Designing an antibody Fv against a bacteriocin immunity protein

The target is a bacteriocin immunity protein from Streptococcus: MKVAEKEELYKYLSAAYNLPQEAFSEALREKILEVAGQLDKEENLYILAGHLSRFINAELTALTCRAPKELVQLAHYLQEVQNHYRYASLFPGKVK

The starting Fv, with VH and VL each numbered sequentially: VH: EVQLVESGGGLVQPGRSLRLSCTASGFTLSDNLMDWVRQAPGKGLEWVAEIRPKSHNYHTEYAESVKGRFTISRDDSKSIVYLQMNSLRTEDTALYYCTRDDKLQVGGGPIRVMLVWGKGTTVTVSS VL: DIQMTQSPSSVSASVGDRVTITCRASQSIYISLNWYQQKPGKAPKLLIYKASNLLSGVPSRFSGSGSGTDFTLTISSLQPEDFASYFCQQNLVAPLTFGGGTKVEME

This is the structural model for those sequences.
């Protein structure tokens, strides 16, 4: 994936990470930081998105209501990344 | 008995202001997230605003349709939630409900839902 | 903002009928979906929370299902007191949004 997608993912990771410490679990906060640290070295954002999505989806499913919007935005963006890679696997050479 | 009683509705001209009050009784208001929800005549439900308790720094959120014109506030010592409505428009005509988001402890753990509703107060904006 | 699209807008049915109402979210709301019943002149009343959990005291003929973006409320055998309007609502994230409602009326 290209630089523009990595920059966008970093934006969402940062917005979620900058939430107060009590806004979501410490385990998820550590995973967000881990993914941010791997971003420069990982060519396949689908792998990073898939791993982080499992943690975020578990967190959002466990919440009773009124999740922080930055966390929801990150979760939805990760779905867009995964959908992009799924489209690319069906139509090789057509995805930018 | 837990009750929410809305007041302050009425007939007003476009561009004017009105303040709604929601008086809570039978529970401690300061622990609760509170909302305003409206329903235009013959229409569906539209969430308007929320205000969180002091433990969440009284954070507020608004529907886009009212942002900048309406202000939700609370006075926990008086057990009242307010909705200040400025620059009223005809499309603000509705029955306005005050709601409490309940955090219910049932056998399976807590839930948070709009369980307690008032009867509503009618706002009519007409020239 | 997460838009909630509810269908049908109305349904004519008879006592004993199975009634199915659908609700679709514009983005995933996981299971953060509630169903409300509203009778004329009354405040809405919660029926189902977290997509499929019946509030205590709600008859077992009501059921909810779904996750992600697609949700269903089913009344397995319509009773006279079930003629009302029904609304779905997402409560994952503000602004909270309701579906447009479904009026269930006597045929």
């Amino acid at each position: 994936m290209k630089v523009a997608e990595k920059e966008e993912l970093y934006k969402y990771l940062s917005a979620a990470y900058n939430l107060p410490q009590e806004a979501f679990s410490e385990a998820l906060r550590e995973k967000i930081l881990e993914v941010a640290g791997q971003l420069d070295k990982e060519e396949n954002l689908y792998i990073l998105a898939g791993h982080l999505s499992r943690f975020i989806n578990a967190e959002l499913t466990a919440l009773t209501c009124r999740a922080p919007k930055e966390l929801v935005q990150l979760a939805h963006y990760l779905q867009e990344v995964q959908n992009h890679y799924r489209y690319a696997s069906l139509f090789p050479g057509k995805v930018k | 008995e837990v009750q929410l009683v809305e007041s302050g509705g009425g007939l007003v001209q476009p561009g004017r202001s009105l303040r709604l009050s929601c008086t809570a009784s039978g529970f401690t208001l300061s622990d609760n997230l509170m909302d305003w929800v409206r329903q235009a005549p013959g229409k569906g439900l539209e969430w308007v605003a929320e205000i969180r308790p002091k433990s969440h720094n009284y954070h507020t959120e608004y529907a886009e349709s009212v942002k900048g014109r309406f202000t939700i506030s609370r006075d926990d010592s008086k057990s009242i939630v307010y909705l200040q409505m400025n620059s009223l428009r005809t499309e603000d005509t509705a029955l306005y409900y005050c709601t409490r988001d309940d955090k219910l402890q049932v056998g399976g753990g807590p839930i948070r839902v709009m369980l307690v509703w008032g009867k509503g107060t009618t706002v009519t904006v007409s020239s | 903002d997460i838009q909630m699209t509810q269908s049908p807008s109305s349904v004519s049915a008879s006592v004993g009928d199975r009634v199915t109402i659908t609700c679709r979210a514009s983005q995933s709301i996981y299971i953060s979906l509630n169903w409300y019943q509203q009778k004329p002149g009354k405040a809405p009343k919660l029926l189902i929370y977290k997509a499929s959990n019946l509030l205590s005291g709600v008859p077992s003929r009501f059921s909810g299902s779904g996750s992600g973006t697609d949700f269903t409320l089913t009344i397995s055998s319509l009773q006279p007191e079930d003629f009302a309007s029904y609304f779905c609502q997402q409560n994952l994230v503000a602004p909270l949004t309701f579906g447009g409602g479904t009026k269930v009326e006597m045929e």

All structures and binding effects described here are computed predictions, and none has been measured.

Problem. The starting design is our first template. What happens if we make VH L33I in CDR-H1 and VL V93I in CDR-L3?

Solution. Predicted affinity is far lower, and the template stays. VH Leu33 rests against target Arg66, and VL Val93 against target Lys69 and Val72. The variant cannot be placed reliably on the target, so we cannot tell which change is responsible. Even conservative substitutions alter branching or bulk, which a close fit may not tolerate.

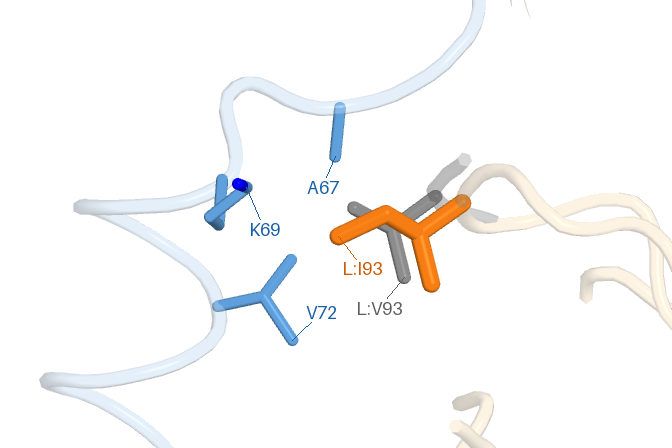
VL V93I near target Ala67, Lys69 and Val72, with the old side chain gray, the new one orange and target residues blue. Only one of the repeated predictions is pictured each time, with dashes for its possible hydrogen bonds; some don't hold up in repeat predictions, and the text doesn't count them.

Problem. How does VH L33W fare on its own?

Solution. It is computed to be favorable and joins the template. Like leucine, tryptophan lies against target Arg66, but its broad aromatic face plausibly suits the flat, positive guanidinium group better. The gain comes although VL Gln27 and Ser28 lose hydrogen bonds to target His76, and VH Lys67 approaches the like-charged target Lys69.

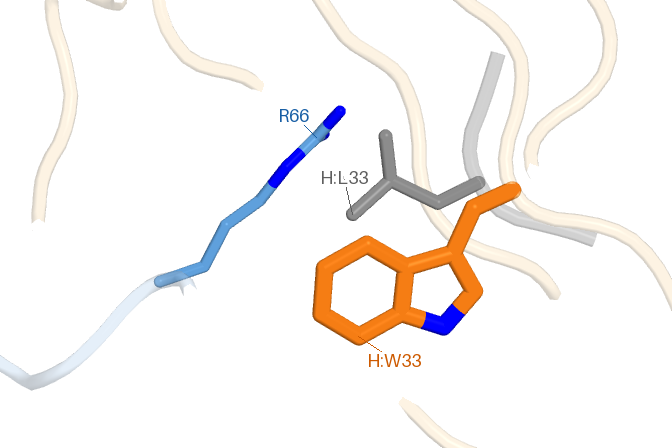
VH L33W beside target Arg66.

Problem. What follows from combining VH G108N in CDR-H3 with VL V93P?

Solution. The pair is strongly disfavored by the calculation and is dropped. In the template, VH Gly108 only grazes target Ala62, while VL Val93 meets target Lys69 and Val72. No trustworthy complex emerges for the variant. Removing glycine and adding proline both restrict the backbone, so either could distort its loop.

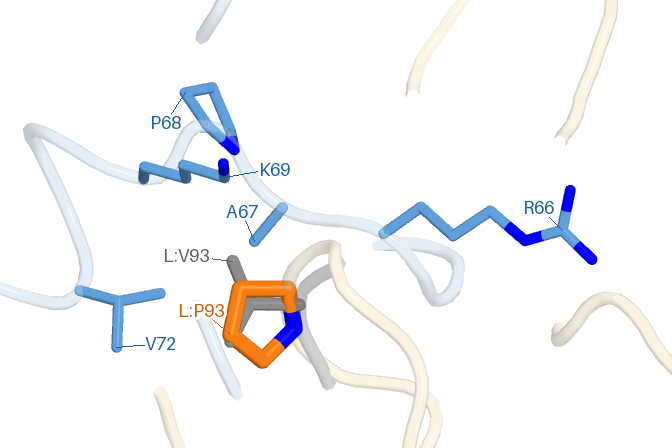
VL V93P with target Arg66, Ala67, Pro68, Lys69 and Val72.

Problem. VH D101N, in CDR-H3, keeps the side chain's shape and removes its charge. What is the effect?

Solution. The variant scores below the template, so aspartate stays. VH Asp101 forms a salt bridge with target Arg66, whereas asparagine makes only marginal contact. VH Asp35 also loses its bridge to that arginine, and the positive VH Arg52 ends up near it. We can infer that this charge helps hold target Arg66 among its acidic partners.

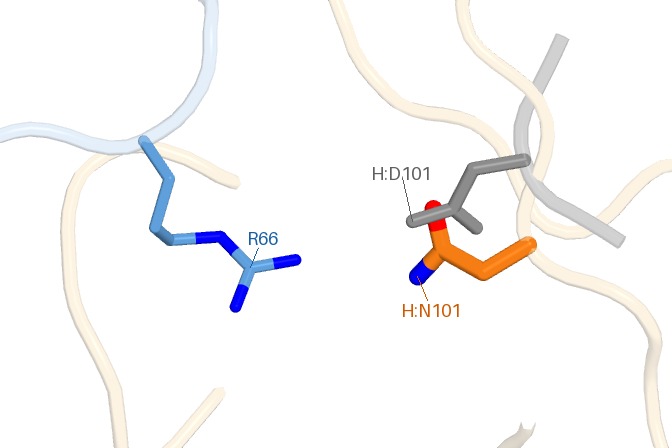
VH D101N beside target Arg66.

Problem. Suppose CDR-H3 gains a positive charge through VH G109K and loses another through VH R112L. How does it compare?

Solution. It outperforms the template in silico, and both changes are kept. VH Gly109 has no stable target contact, while lysine brushes target Ala62 and Thr64. VH Leu112 preserves the packing against target Cys65 and adds a main-chain hydrogen bond to the backbone of target Thr64. That bond may help, as may removing positive charge near target Arg66, but neither change is tested alone.

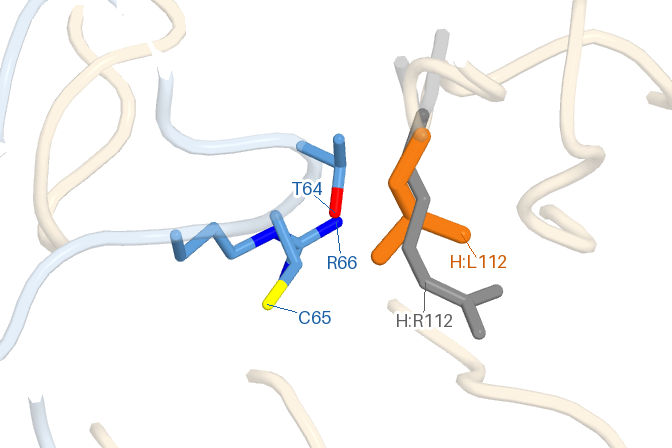
VH R112L with target Thr64, Cys65 and Arg66.

Problem. What if VH W33D adds an acid to CDR-H1 while VH E50N takes one from CDR-H2?

Solution. The exchange is computed to be unfavorable, and the template stands. VH Trp33 covers target Cys65 and Arg66, and VH Glu50 forms a salt bridge with the latter. Both replacements hardly reach the arginine, and the VH Asp35 bridge also disappears. A new hydrogen bond from VL Asn91 to target Arg66 apparently cannot compensate. Preserving net charge does not guarantee preserving the interactions.

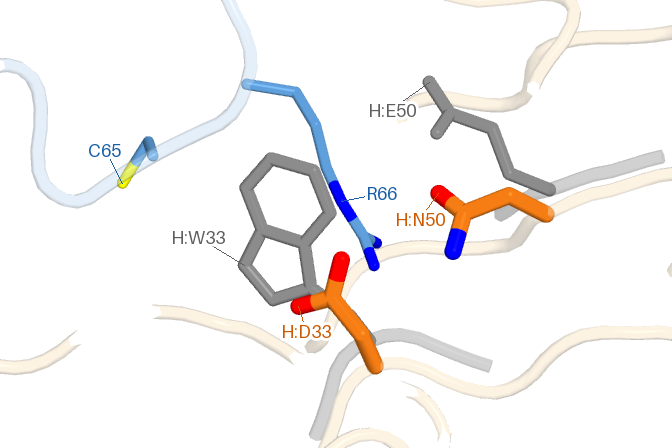
VH W33D and E50N with target Cys65 and Arg66.

Problem. What do you expect from VH L112F together with VL L96K in CDR-L3?

Solution. This trial scores far below the template, and both leucines remain. VH Leu112 engages target Thr64 and Cys65, and VL Leu96 leans on target Arg66. The variant has no dependable binding geometry to inspect. Phenylalanine might crowd the target loop, or lysine might repel the arginine.

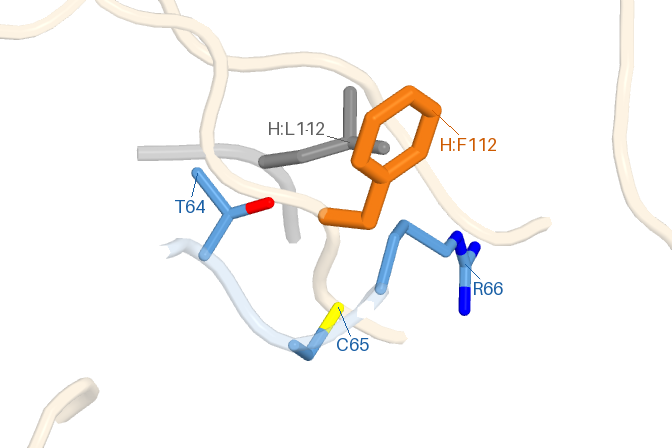
VH L112F with target Thr64, Cys65 and Arg66.

Problem. VH R52E reverses a charge in CDR-H2, and VH L112I moves a side-chain branch. Where does that leave us?

Solution. Predicted affinity is lower, so neither is adopted. VH Arg52 skims target Arg66, and glutamate finds no lasting partner on the target. VH Ile112 contacts target Cys65 and Arg66 but lacks leucine's backbone bond to Thr64. Target Arg66 gains a hydrogen bond from VL Asn91, yet loses its packing with VH Trp33 and its bridge to VH Asp35. These losses probably matter, whichever change causes them.

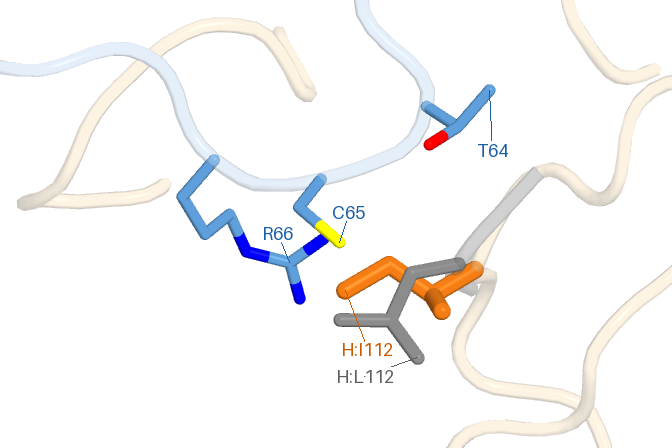
VH L112I with target Thr64, Cys65 and Arg66.

Problem. And what of the opposite reversal in CDR-H2, VH E50R, made alone?

Solution. It is computed to be highly unfavorable, and glutamate is retained. VH Glu50 both packs and pairs its charge with target Arg66. With arginine there, the complex cannot be modelled with confidence. The likely reason is that an attraction has become a repulsion, with extra bulk besides.

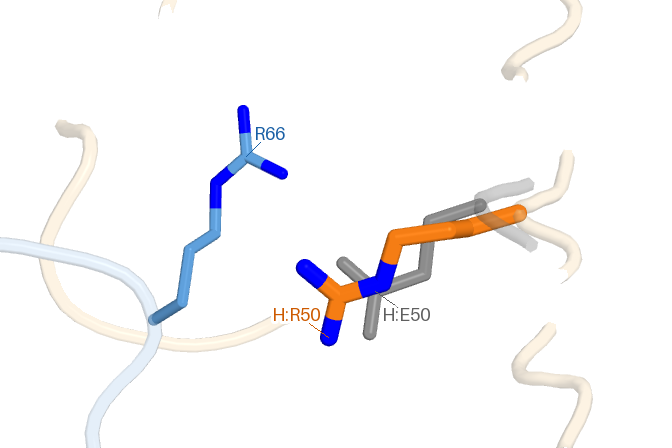
VH E50R beside target Arg66.

Problem. How does the design respond to VH P110D in CDR-H3?

Solution. Predicted affinity is about the same, and the template keeps proline. Either residue makes only glancing contact with target Thr64, which suggests that the new acid has little to pair with or disturb.

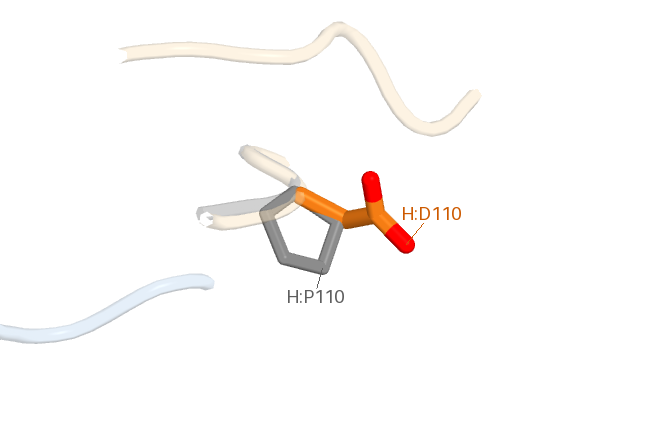
VH P110D, with no target residue close enough to be drawn.

Problem. Staying in CDR-H3, what comes of VH I111M with VH M114I?

Solution. The calculation favors the pair, and both enter the template. VH Ile111 sits against target Thr64, and methionine extends that contact to Cys65. VH position 114 remains at the fringe of target Arg66. Meanwhile, VH Glu61 loses a salt bridge to target Lys69, and VL Lys50 a hydrogen bond to the backbone of target Leu63. The flexible methionine may follow the target loop more closely, though the credit belongs to the pair.

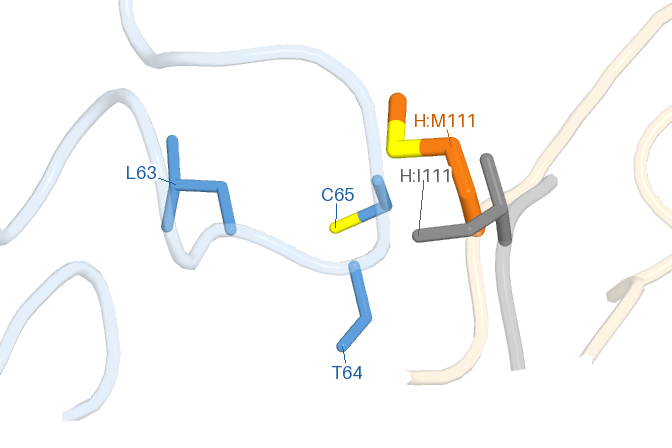
VH I111M with target Leu63, Thr64 and Cys65.

Problem. What happens with VL Y30L in CDR-L1 and VL L96Q?

Solution. The variant underperforms by a wide margin in silico and is set aside. VL Leu30 keeps tyrosine's packing with target Asn57 and Leu60 but loses the hydrogen bond to Asn57. VL Gln96 lies against target Arg66, as leucine does. These modest differences do not explain so large a drop. Losing the aromatic ring or burying a polar amide might contribute.

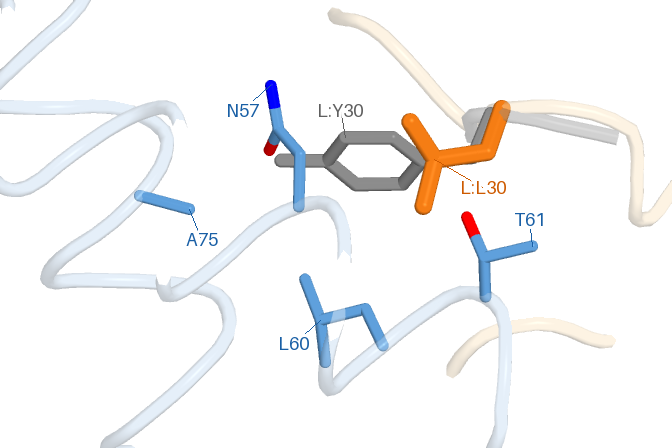
VL Y30L with target Asn57, Leu60, Thr61 and Ala75.

Problem. What if VL Y30S and VL I31S put neighboring serines in CDR-L1?

Solution. The result scores below the template, which is unchanged. VL Ser30 makes a hydrogen bond to target Thr61 but gives up tyrosine's contacts with Asn57 and Leu60. VL position 31 has no persistent contact in either form. Elsewhere, VL Leu92 gains packing with target Ala67, while VH Met111 loses it with target Thr64. A small polar residue seems a poor substitute for the ring's surface, though the second change could also matter.

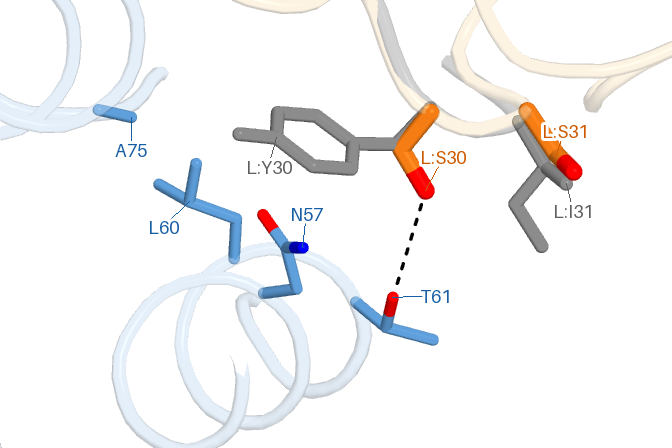
VL Y30S and I31S with target Asn57, Leu60, Thr61 and Ala75.

Problem. VH M111F and VL V93L both enlarge hydrophobic side chains. What is your prediction?

Solution. They are disfavored by the calculation and are not carried forward. VH Phe111 trades methionine's close contact with target Thr64 and Cys65 for a light touch on Leu63 and Thr64. VL Leu93 still meets target Lys69 and Val72, and VL Leu92 adds packing with target Ala67. The looser CDR-H3 fit is a plausible cause, but we cannot separate the changes.

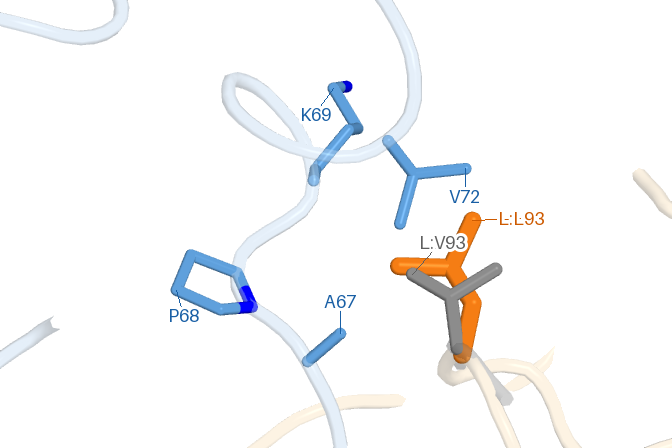
VL V93L with target Ala67, Pro68, Lys69 and Val72.

Problem. What does VH K103H do in CDR-H3?

Solution. It is computed to be roughly neutral, so lysine stays. Where lysine scarcely reaches target Thr64, histidine settles against it and hydrogen-bonds to its backbone. The added contacts bring no clear predicted gain, perhaps because polar groups must give up water to form them.

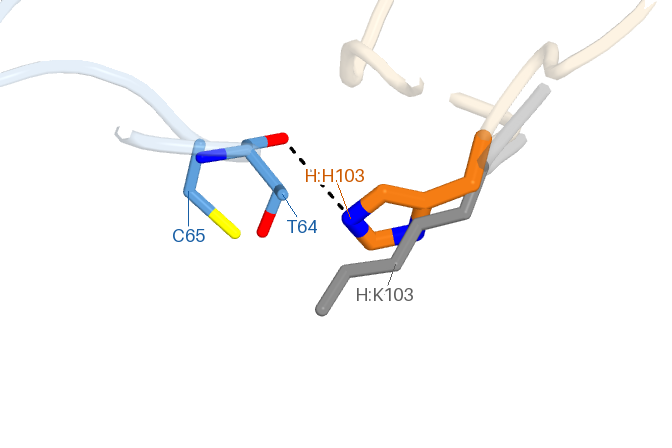
VH K103H with target Thr64 and Cys65.

Problem. How does VL Y30F fare alongside VL N91D in CDR-L3?

Solution. The pair scores about level with the template and is not adopted. VL Phe30 retains the packing with target Asn57 and Leu60 without the hydrogen bond, and VL position 91 stays marginal to target Arg66. VH Lys109 gains hydrogen bonds to the backbone of target Thr61 and Ala62, while VH Pro110 and Met111 lose packing with target Thr64. Set beside the leucine and serine trials, this suggests that the ring matters more than its hydroxyl, although compensation is possible.

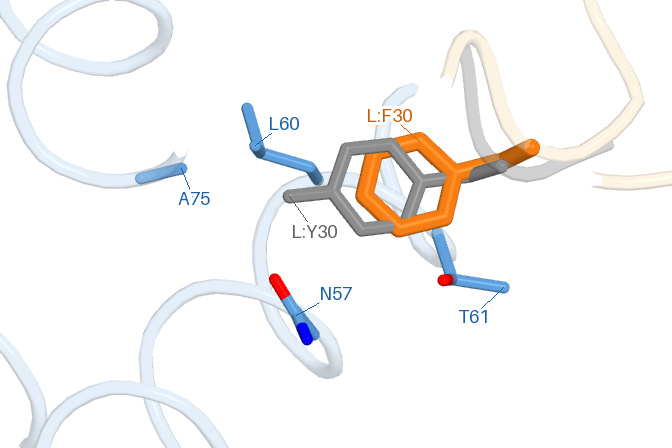
VL Y30F with target Asn57, Leu60, Thr61 and Ala75.

The best design carries VH L33W, G109K, I111M, R112L and M114I, and its predicted affinity is far higher than that of the start: VH: EVQLVESGGGLVQPGRSLRLSCTASGFTLSDNWMDWVRQAPGKGLEWVAEIRPKSHNYHTEYAESVKGRFTISRDDSKSIVYLQMNSLRTEDTALYYCTRDDKLQVGGKPMLVILVWGKGTTVTVSS VL: DIQMTQSPSSVSASVGDRVTITCRASQSIYISLNWYQQKPGKAPKLLIYKASNLLSGVPSRFSGSGSGTDFTLTISSLQPEDFASYFCQQNLVAPLTFGGGTKVEME

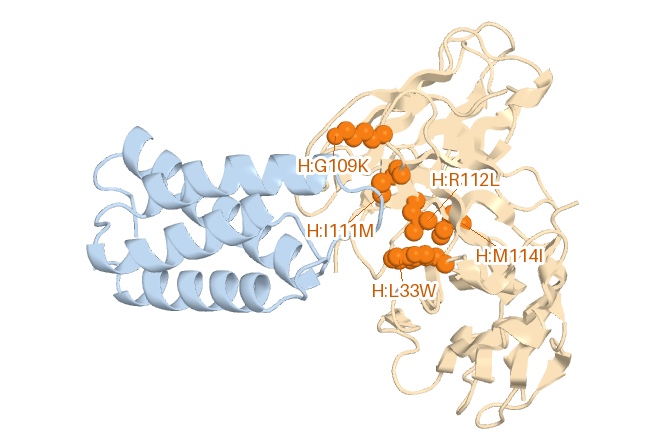
The final complex, with the target pale blue, the binder pale orange and side chains that differ from the start as orange spheres.

What, then, does this target want from a binder? The predictions favor an acidic pocket around target Arg66, with salt bridges from VH Asp35, Glu50 and Asp101, an aromatic wall from VH Trp33, and nonpolar support from VL Leu96. Along target Thr64 and Cys65, they favor nonaromatic, hydrophobic side chains, VH Met111 and Leu112, with a backbone hydrogen bond from the latter.

On the VL side, the favored designs keep an aromatic ring at position 30 against target Asn57 and Leu60. VL Leu92 bonds to the backbone of target Ala67 and contacts Val72, and VL Val93 fits against target Lys69 and Val72.

The predictions argue most directly against neutralizing VH Asp101 or reversing the charge of VH Glu50. They also discourage phenylalanine at VH 111 or 112 and the tested replacements of VL Val93 and Leu96, although that evidence comes entirely from paired changes.